The target is the non-specific lipid-transfer protein AP10-like from Myrtoideae.

Target sequence: MGSTTSNRQLAAKVLFFLIIMFMSSNPANSITCQDALKVILPCGPFALGTVPPPPSAACCSGAHTLASMADSTEARRTLCQCYKDIPPSVGIKPERVQQIPQYCKVDVTIPTDPHVDCSSIP

Starting binder sequence: SVKTLMFLIAMALMGAVQTNDPEQQEKLKKTIKKKLKVLFKYFKEEEGMTPEQFKNEFAKWLYEQLKDHISEEELERVIELFKELFEEVAQQ

Predicted complex (target, then binder):
Amino acid sequence: MGSTTSNRQLAAKVLFFLIIMFMSSNPANSITCQDALKVILPCGPFALGTVPPPPSAACCSGAHTLASMADSTEARRTLCQCYKDIPPSVGIKPERVQQIPQYCKVDVTIPTDPHVDCSSIP
Amino acid sequence: SVKTLMFLIAMALMGAVQTNDPEQQEKLKKTIKKKLKVLFKYFKEEEGMTPEQFKNEFAKWLYEQLKDHISEEELERVIELFKELFEEVAQQ
């Protein structure tokens, strides 16, 4: 009784979570854009220019985690493509994104050219 | 993908709550509503979700994603803004 809601509400909750979980489940040996976005989610306001520098501690923690995920050529190329695929209408400012490694002391290079060929990333 | 869209909406919501620029805020709100329309259409067509079910589940998802990254005050504002914008979308 206390452990169950109406069958329809429970089914909707379970279905919503299963859809999210299944879309999050990827082969163990590859990273996805969703994994990257989840990790750098706190960088959103800084990258949008809605808060002044510096990036938050949560943003920098995410940047370090993302850098550790970018430990192979394939991972770095996937992340390059994820960045390119963000629609301009979202309003991400490339100059803000480029500042994140310096502010957070992360040793990475983020492509500045929107026409970069991600397959050329070492 | 649907998950990528969800995370981009979450980022835009955080930005819209935090900006002091009314023009930037309105631009973000318009972008968020456009993307929420696409996202809700997916869950309605693929899973049969009602607007009320989507609103409740996406708010719960936002809470789970953001609770460890932003203050409780900011999180409440993000969720409130989401609900406001989605109700506008659902009325159309």

All structures and binding outcomes described here are computed, and none has been measured.

## Variant 1: G15H

In the starting design, the initial reference, G15 of helix 1 lies just within reach of target P45, L48 and T50. G15H is strongly disfavored by the calculation. No reliable binding pose emerges, probably because the imidazole ring needs room that this close approach cannot provide.

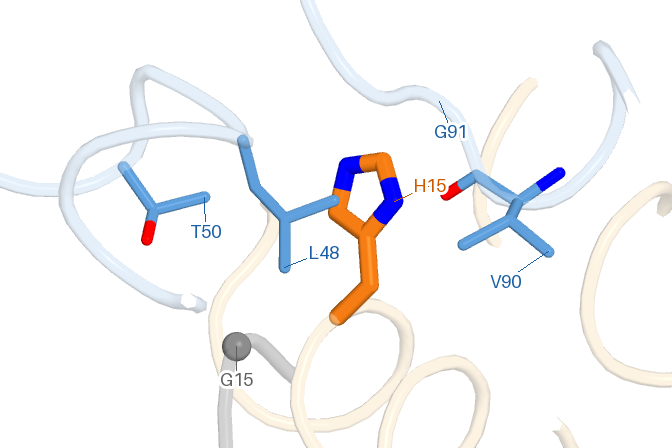
G15H near target L48, T50, V90 and G91, with the old side chain gray, the new one orange and target residues blue. Here and below, any dashes link polar atoms that lie close in one sampled model; the discussion ignores those that don't recur across predictions.

## Variant 2: M14V and Q53N

M14V replaces a helix 1 residue resting on target L41 and P45, while Q53N alters a helix 3 residue without stable target contact. Predicted affinity falls sharply, and the pose becomes uncertain. The short, branched valine may lack methionine's reach, although Q53N could also contribute.

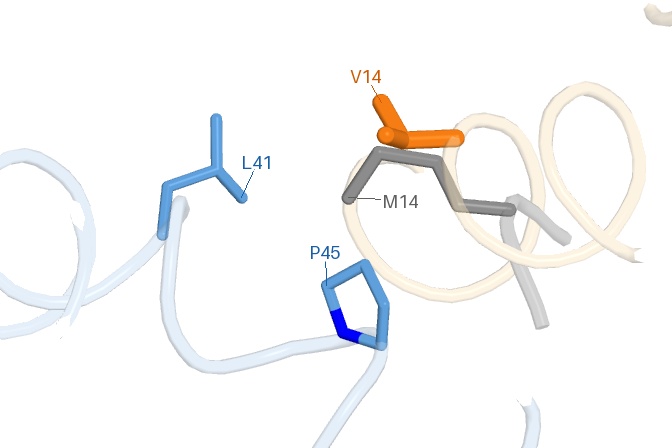
M14V beside target L41 and P45.

## Variant 3: F7Q and Q18M

Both substitutions lie in helix 1, where F7 covers target L37, K38 and L41, and Q18 meets target P45 and V51. Predicted binding is essentially unchanged, and neither is kept. Q7 touches target Q34 and L37 and hydrogen-bonds to the Q34 backbone, while M18 retains the old partners. These contacts may offset the loss of the ring.

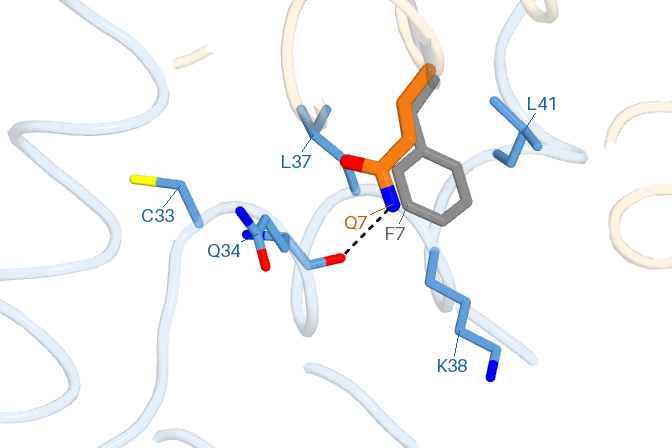
F7Q with target C33, Q34, L37, K38 and L41.

## Variant 4: V2P

V2, at the start of helix 1, has no persistent contact with the target. With V2P, predicted affinity rises, and this variant becomes the reference. P2 makes no lasting contact either, but binder Q24 now touches target T50 and binder K35 hydrogen-bonds to target S89. The effect is presumably indirect: proline suits the first turn of a helix and may steady it.

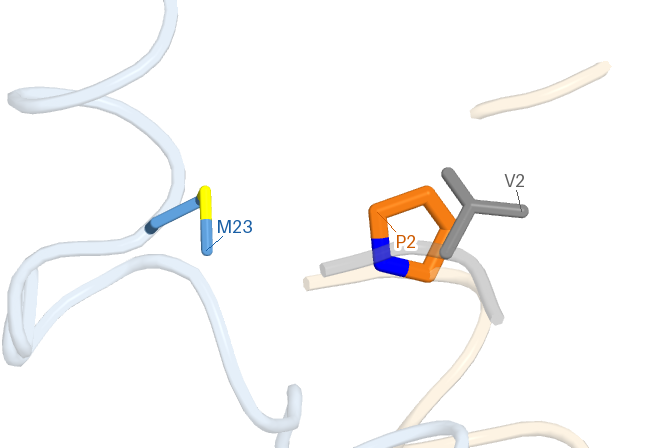
V2P with target M23.

## Variant 5: S1P, T4I and L28F

At the binder's N-terminus, S1 hydrogen-bonds to target Q34 and T4 contacts target L37, while L28 in helix 2 lies against target L48. The triple variant is a much poorer predicted binder. I4 adds target C33 and F28 adds target T50, but P1 only grazes Q34, and binder Q24 loses its hydrogen bond to the L48 backbone. The lost hydrogen bonds may outweigh the added packing.

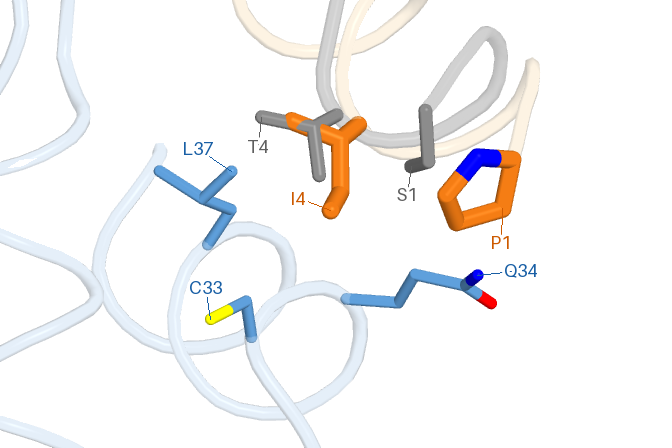
T4I and S1P near target C33, Q34 and L37.

## Variant 6: T4V and K35M

T4V replaces the helix 1 threonine on target L37, and K35M replaces the helix 2 lysine hydrogen-bonded to target S89. The pair outperforms the reference in silico and is carried forward. V4 stays on L37, while M35 merely brushes target V90. Exchanging a hydroxyl for a methyl plausibly suits the neighboring leucine, but neither substitution is tested alone.

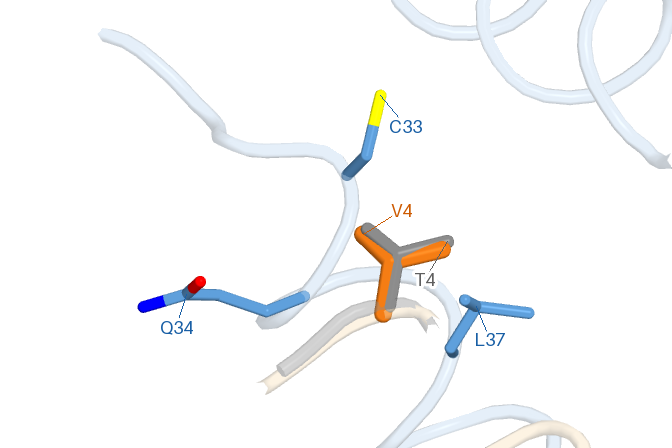
T4V beside target C33, Q34 and L37.

## Variant 7: Q18M, E57Q and H69Y

Binder Q18 touches target P45 and V51, E57 in helix 3 has no regular partner on the target, and H69, in the following loop, rests on target P42. Predicted binding is improved, and all three substitutions enter the reference. M18 keeps the same partners, Q57 remains out of contact, and Y69 spans target L41 and P42. Greater nonpolar coverage may help, though the credit cannot be divided.

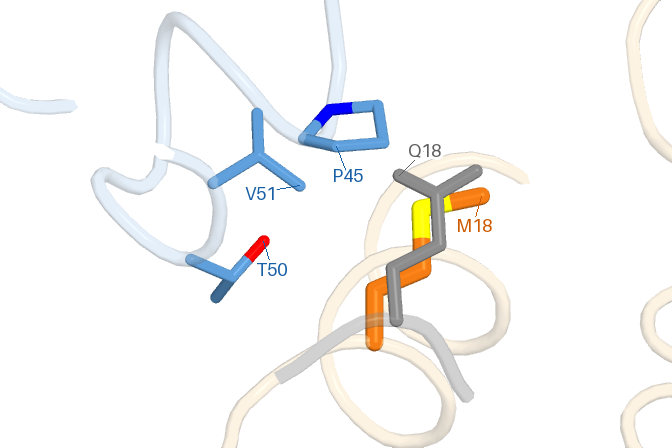
Q18M with target P45, T50 and V51.

## Variant 8: L28I, L66D and Y69W

In the reference, L28 contacts target L48, L66 of helix 3 contacts target L41, and Y69 covers target L41 and P42. This combination is disfavored by the calculation. W69 extends to target A58, but I28 only skims target T50, D66 leaves the interface, and binder F7 loses L41. Thinner cover over the two target leucines is a likely cost, since aspartate is a poor partner for a hydrocarbon surface.

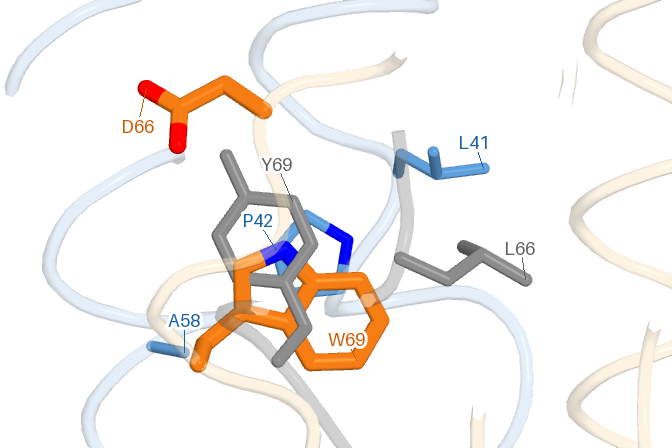
Y69W and L66D near target L41, P42 and A58.

## Variant 9: K3V and A12M

In helix 1, K3 leans on target Q34 and A12 scarcely reaches target L48. Predicted affinity holds about level, so the reference stands. V3 touches target I20 and Q34, and M12 reaches target V90. However, binder V4 loses target C33 and binder F7 loses Q34, so gains and losses may cancel.

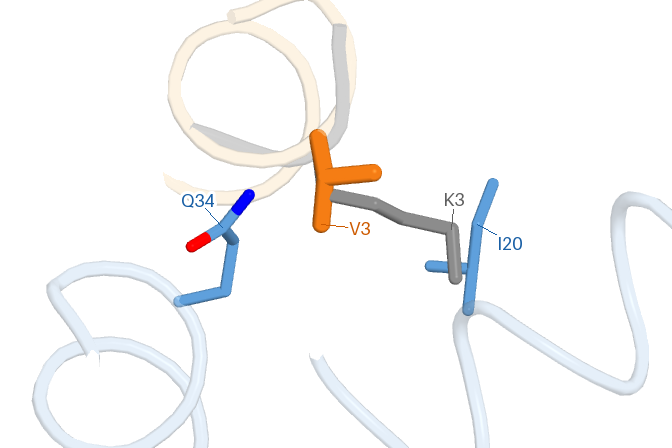
K3V with target I20 and Q34, the old binder laid onto the new pose.

## Variant 10: V4I

Binder V4 sits against target C33, Q34 and L37 in the current reference. V4I leaves predicted binding effectively unchanged and is not retained. Isoleucine meets the same residues, suggesting that its extra carbon fits but finds little more to cover. By extension, the isoleucine is unlikely to explain the decline in variant 5.

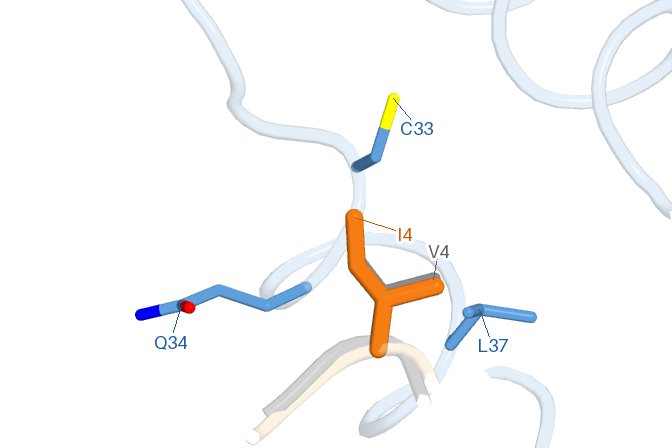
V4I against target C33, Q34 and L37.

## Variant 11: K3L and Y69F

K3L removes the binder's charge beside target Q34, and Y69F removes the hydroxyl from the ring on target L41 and P42. The calculation shows no clear preference, and the reference is retained. L3 still touches Q34, while F69 keeps only P42. Neither the charge nor the hydroxyl appears essential.

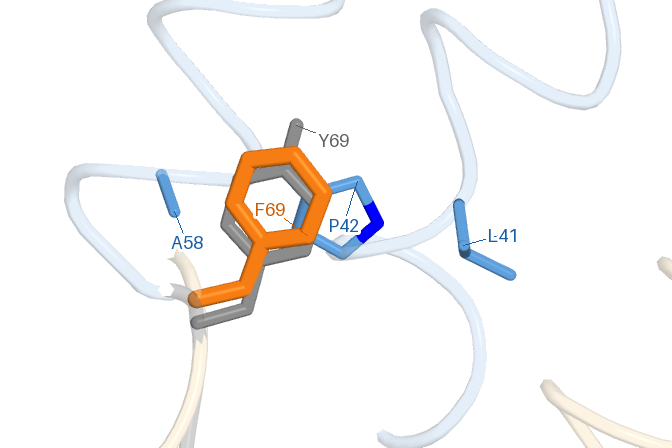
Y69F near target L41, P42 and A58.

## Variant 12: K3R, A10R and T31V

Binder K3 contacts target Q34, A10 in helix 1 grazes target L41, and T31 in helix 2 hydrogen-bonds to the backbone of target S89. The variant underperforms severely in silico, yielding no dependable pose. Valine cannot make threonine's side-chain hydrogen bond, and arginine at position 10 would bring bulk and charge close to a leucine. Either could be responsible.

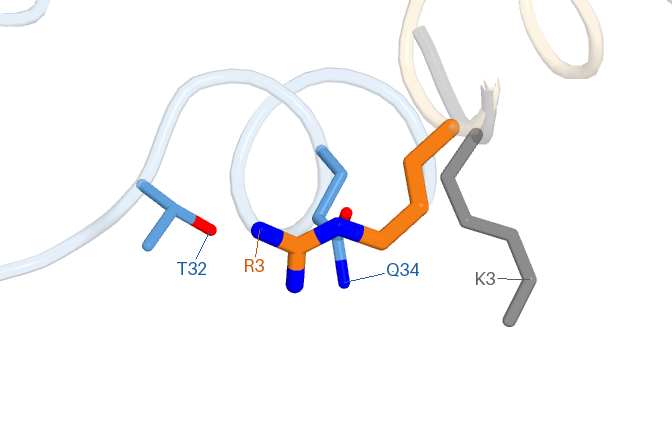
K3R near target T32 and Q34, the variant laid onto the reference pose.

## Variant 13: M11K, A12V and T31V

M11, midway along helix 1, nestles against target I40, L41 and G44. Its neighbor A12 lightly touches target L48, and binder T31 bonds to the target S89 backbone. Predicted affinity drops steeply, and the binder cannot be placed with confidence. Burying a lysine in this nonpolar patch would probably be costly, but T31V, shared with variant 12, is also suspect.

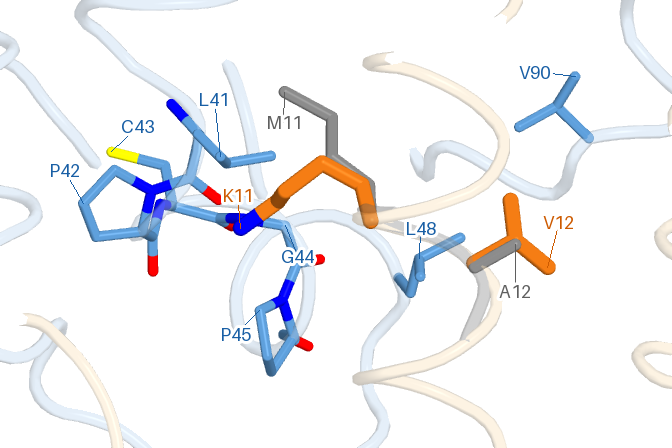
M11K and A12V near target L41, G44, P45, L48 and V90, the variant laid onto the reference pose.

## Variant 14: K3R, A10V and M14F

Along helix 1, K3 meets target Q34, A10 lies at the edge of target L41, and M14 bridges L41 and target P45. The result is a poorer predicted binder. R3 keeps Q34 and V10 gains a fuller contact with L41, but F14 holds only P45, and binder F7 also loses L41. A rigid ring may fit less well here than flexible methionine.

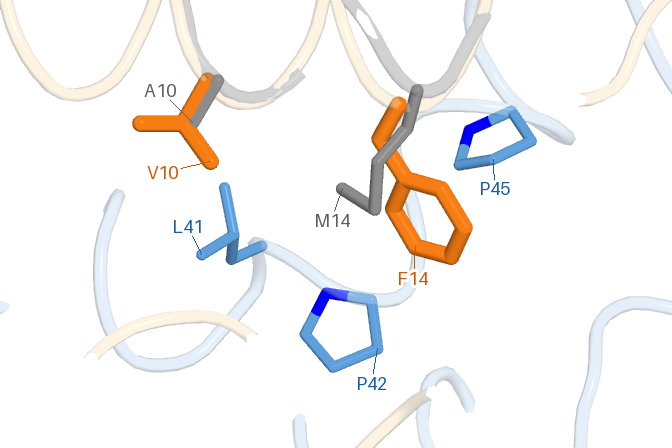
M14F and A10V beside target L41, P42 and P45.

## Variant 15: M18K and K55A

M18 ends helix 1 against target P45 and V51, whereas K55 in helix 3 makes no consistent target contact. Predicted binding is about the same, and neither substitution is adopted. K18 retains both partners, A55 stays clear, and the binder G15 backbone hydrogen-bonds to target T50. Lysine's long aliphatic stem can probably stand in for methionine, with its charge left in solvent.

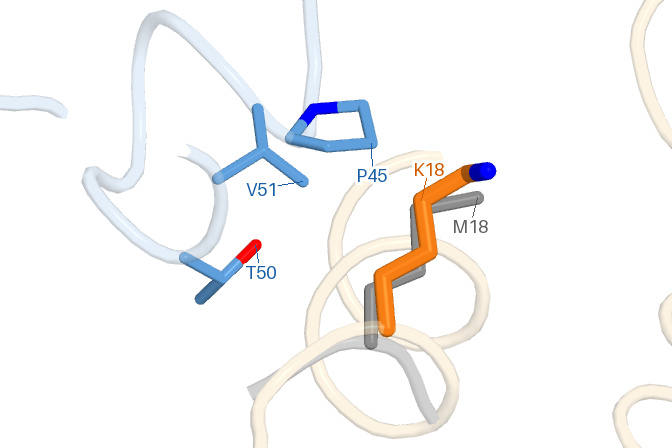
M18K with target P45, T50 and V51.

## Variant 16: Y69P

Y69P replaces the binder loop's aromatic contact with target L41 and P42. The variant performs on a par with the reference in silico and is set aside. P69 touches only P42, and the hydrogen bond from the binder G15 backbone to target T50 appears again. An aromatic ring thus seems dispensable here, which cautions against crediting H69Y for variant 7.

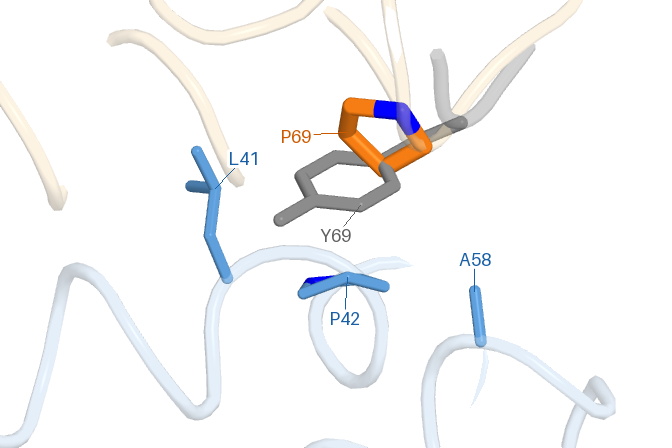
Y69P near target L41, P42 and A58.

## Variant 17: F7I, G15I and M18P

In helix 1, F7 lies across target Q34, L37, K38 and L41, G15 approaches target P45, L48 and T50, and M18 contacts P45 and target V51. Predicted binding is greatly reduced, with no credible pose. Crowding at position 15 would agree with variant 1, although losing the ring or placing proline late in the helix may also matter.

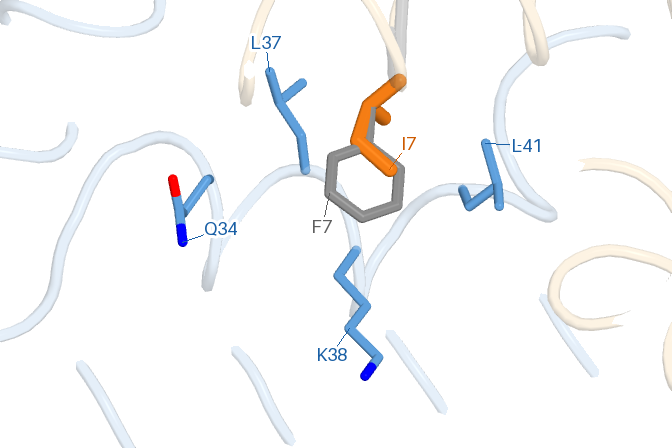
F7I with target Q34, L37, K38 and L41, the variant laid onto the reference pose.

## Variant 18: F7G, T19V and L28F

Binder F7 covers target Q34, L37, K38 and L41, T19 in the loop after helix 1 touches target T50, and L28 rests on target L48. The calculation heavily disfavors this variant. V19 keeps T50 and F28 adds it, but G7 hardly reaches L37 and L41. Binder S1 also loses its hydrogen bond to Q34, and binder V4 loses L37. Glycine probably leaves a gap and loosens the helix, though L28F, also present in variant 5, may share the blame.

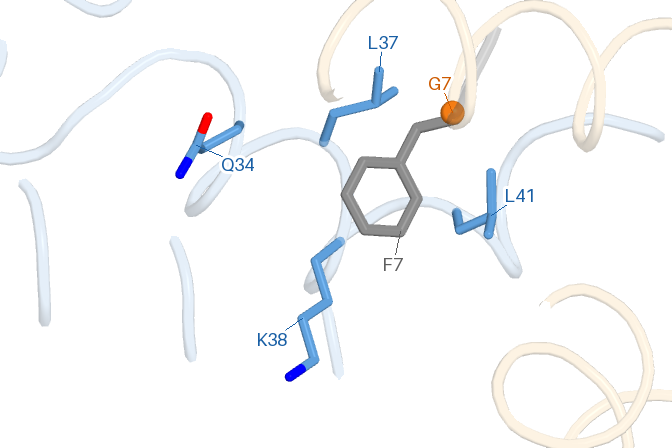
F7G beside target Q34, L37, K38 and L41.

## Variant 19: A10T, A12S and Y69R

Binder A10 and A12 make marginal contact with target L41 and L48, respectively, while Y69 lies on target L41 and P42. Predicted affinity shows no clear change, and the reference remains. T10 settles against L41, S12 skims L48 and target V90, and R69 keeps P42 while hydrogen-bonding to the backbone of target K38 and V39. Binder M14 loses L41, so these contacts may simply replace others.

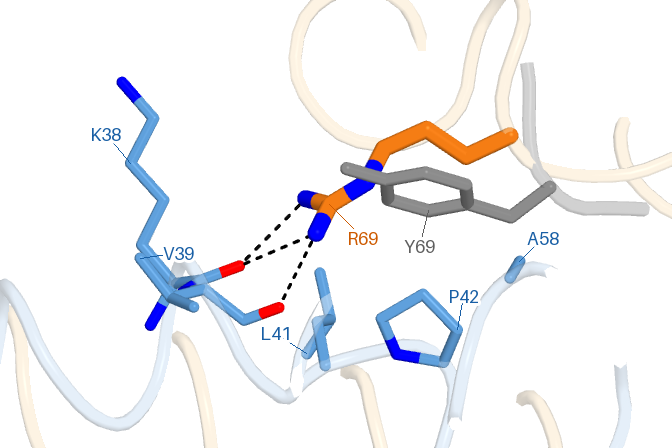
Y69R with target K38, V39, L41, P42 and A58.

## The final design and the target's preferences

The best design overall is variant 7, a far better predicted binder than the starting design, with a confidently modelled interface. It carries V2P, T4V, Q18M, K35M, E57Q and H69Y.

Final binder sequence: SPKVLMFLIAMALMGAVMTNDPEQQEKLKKTIKKMLKVLFKYFKEEEGMTPEQFKNQFAKWLYEQLKDYISEEELERVIELFKELFEEVAQQ

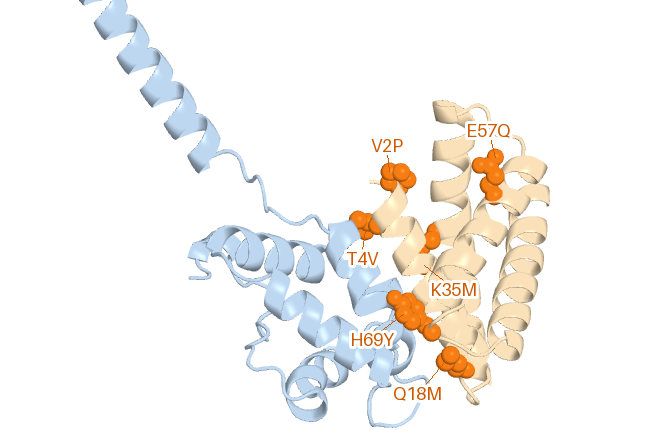
The final complex, with the target pale blue, the binder pale orange and side chains that differ from the start as orange spheres.

The predictions favor a largely nonpolar helix laid along target L37, I40, L41, G44 and P45. On the binder, this means valine or isoleucine at position 4, a substantial side chain such as phenylalanine at 7, leucine at 8, flexible methionines at 11 and 14, and glycine at 15. Proline at 2 helps, apparently indirectly. Binder L28 and L66 cover target L48 and L41, while S1, Q24 and T31 supply hydrogen bonds to target Q34 and the backbones of L48 and S89.

The margins are more permissive: binder positions 3 and 69 accept varied side chains, and position 18 accepts methionine or lysine. The clearest thing to avoid is bulk at 15. On the weaker evidence of combined substitutions, the predictions also disfavor charge at 10, 11 or 66, glycine at 7, replacement of M14 or L28, and loss of the hydroxyl at 31.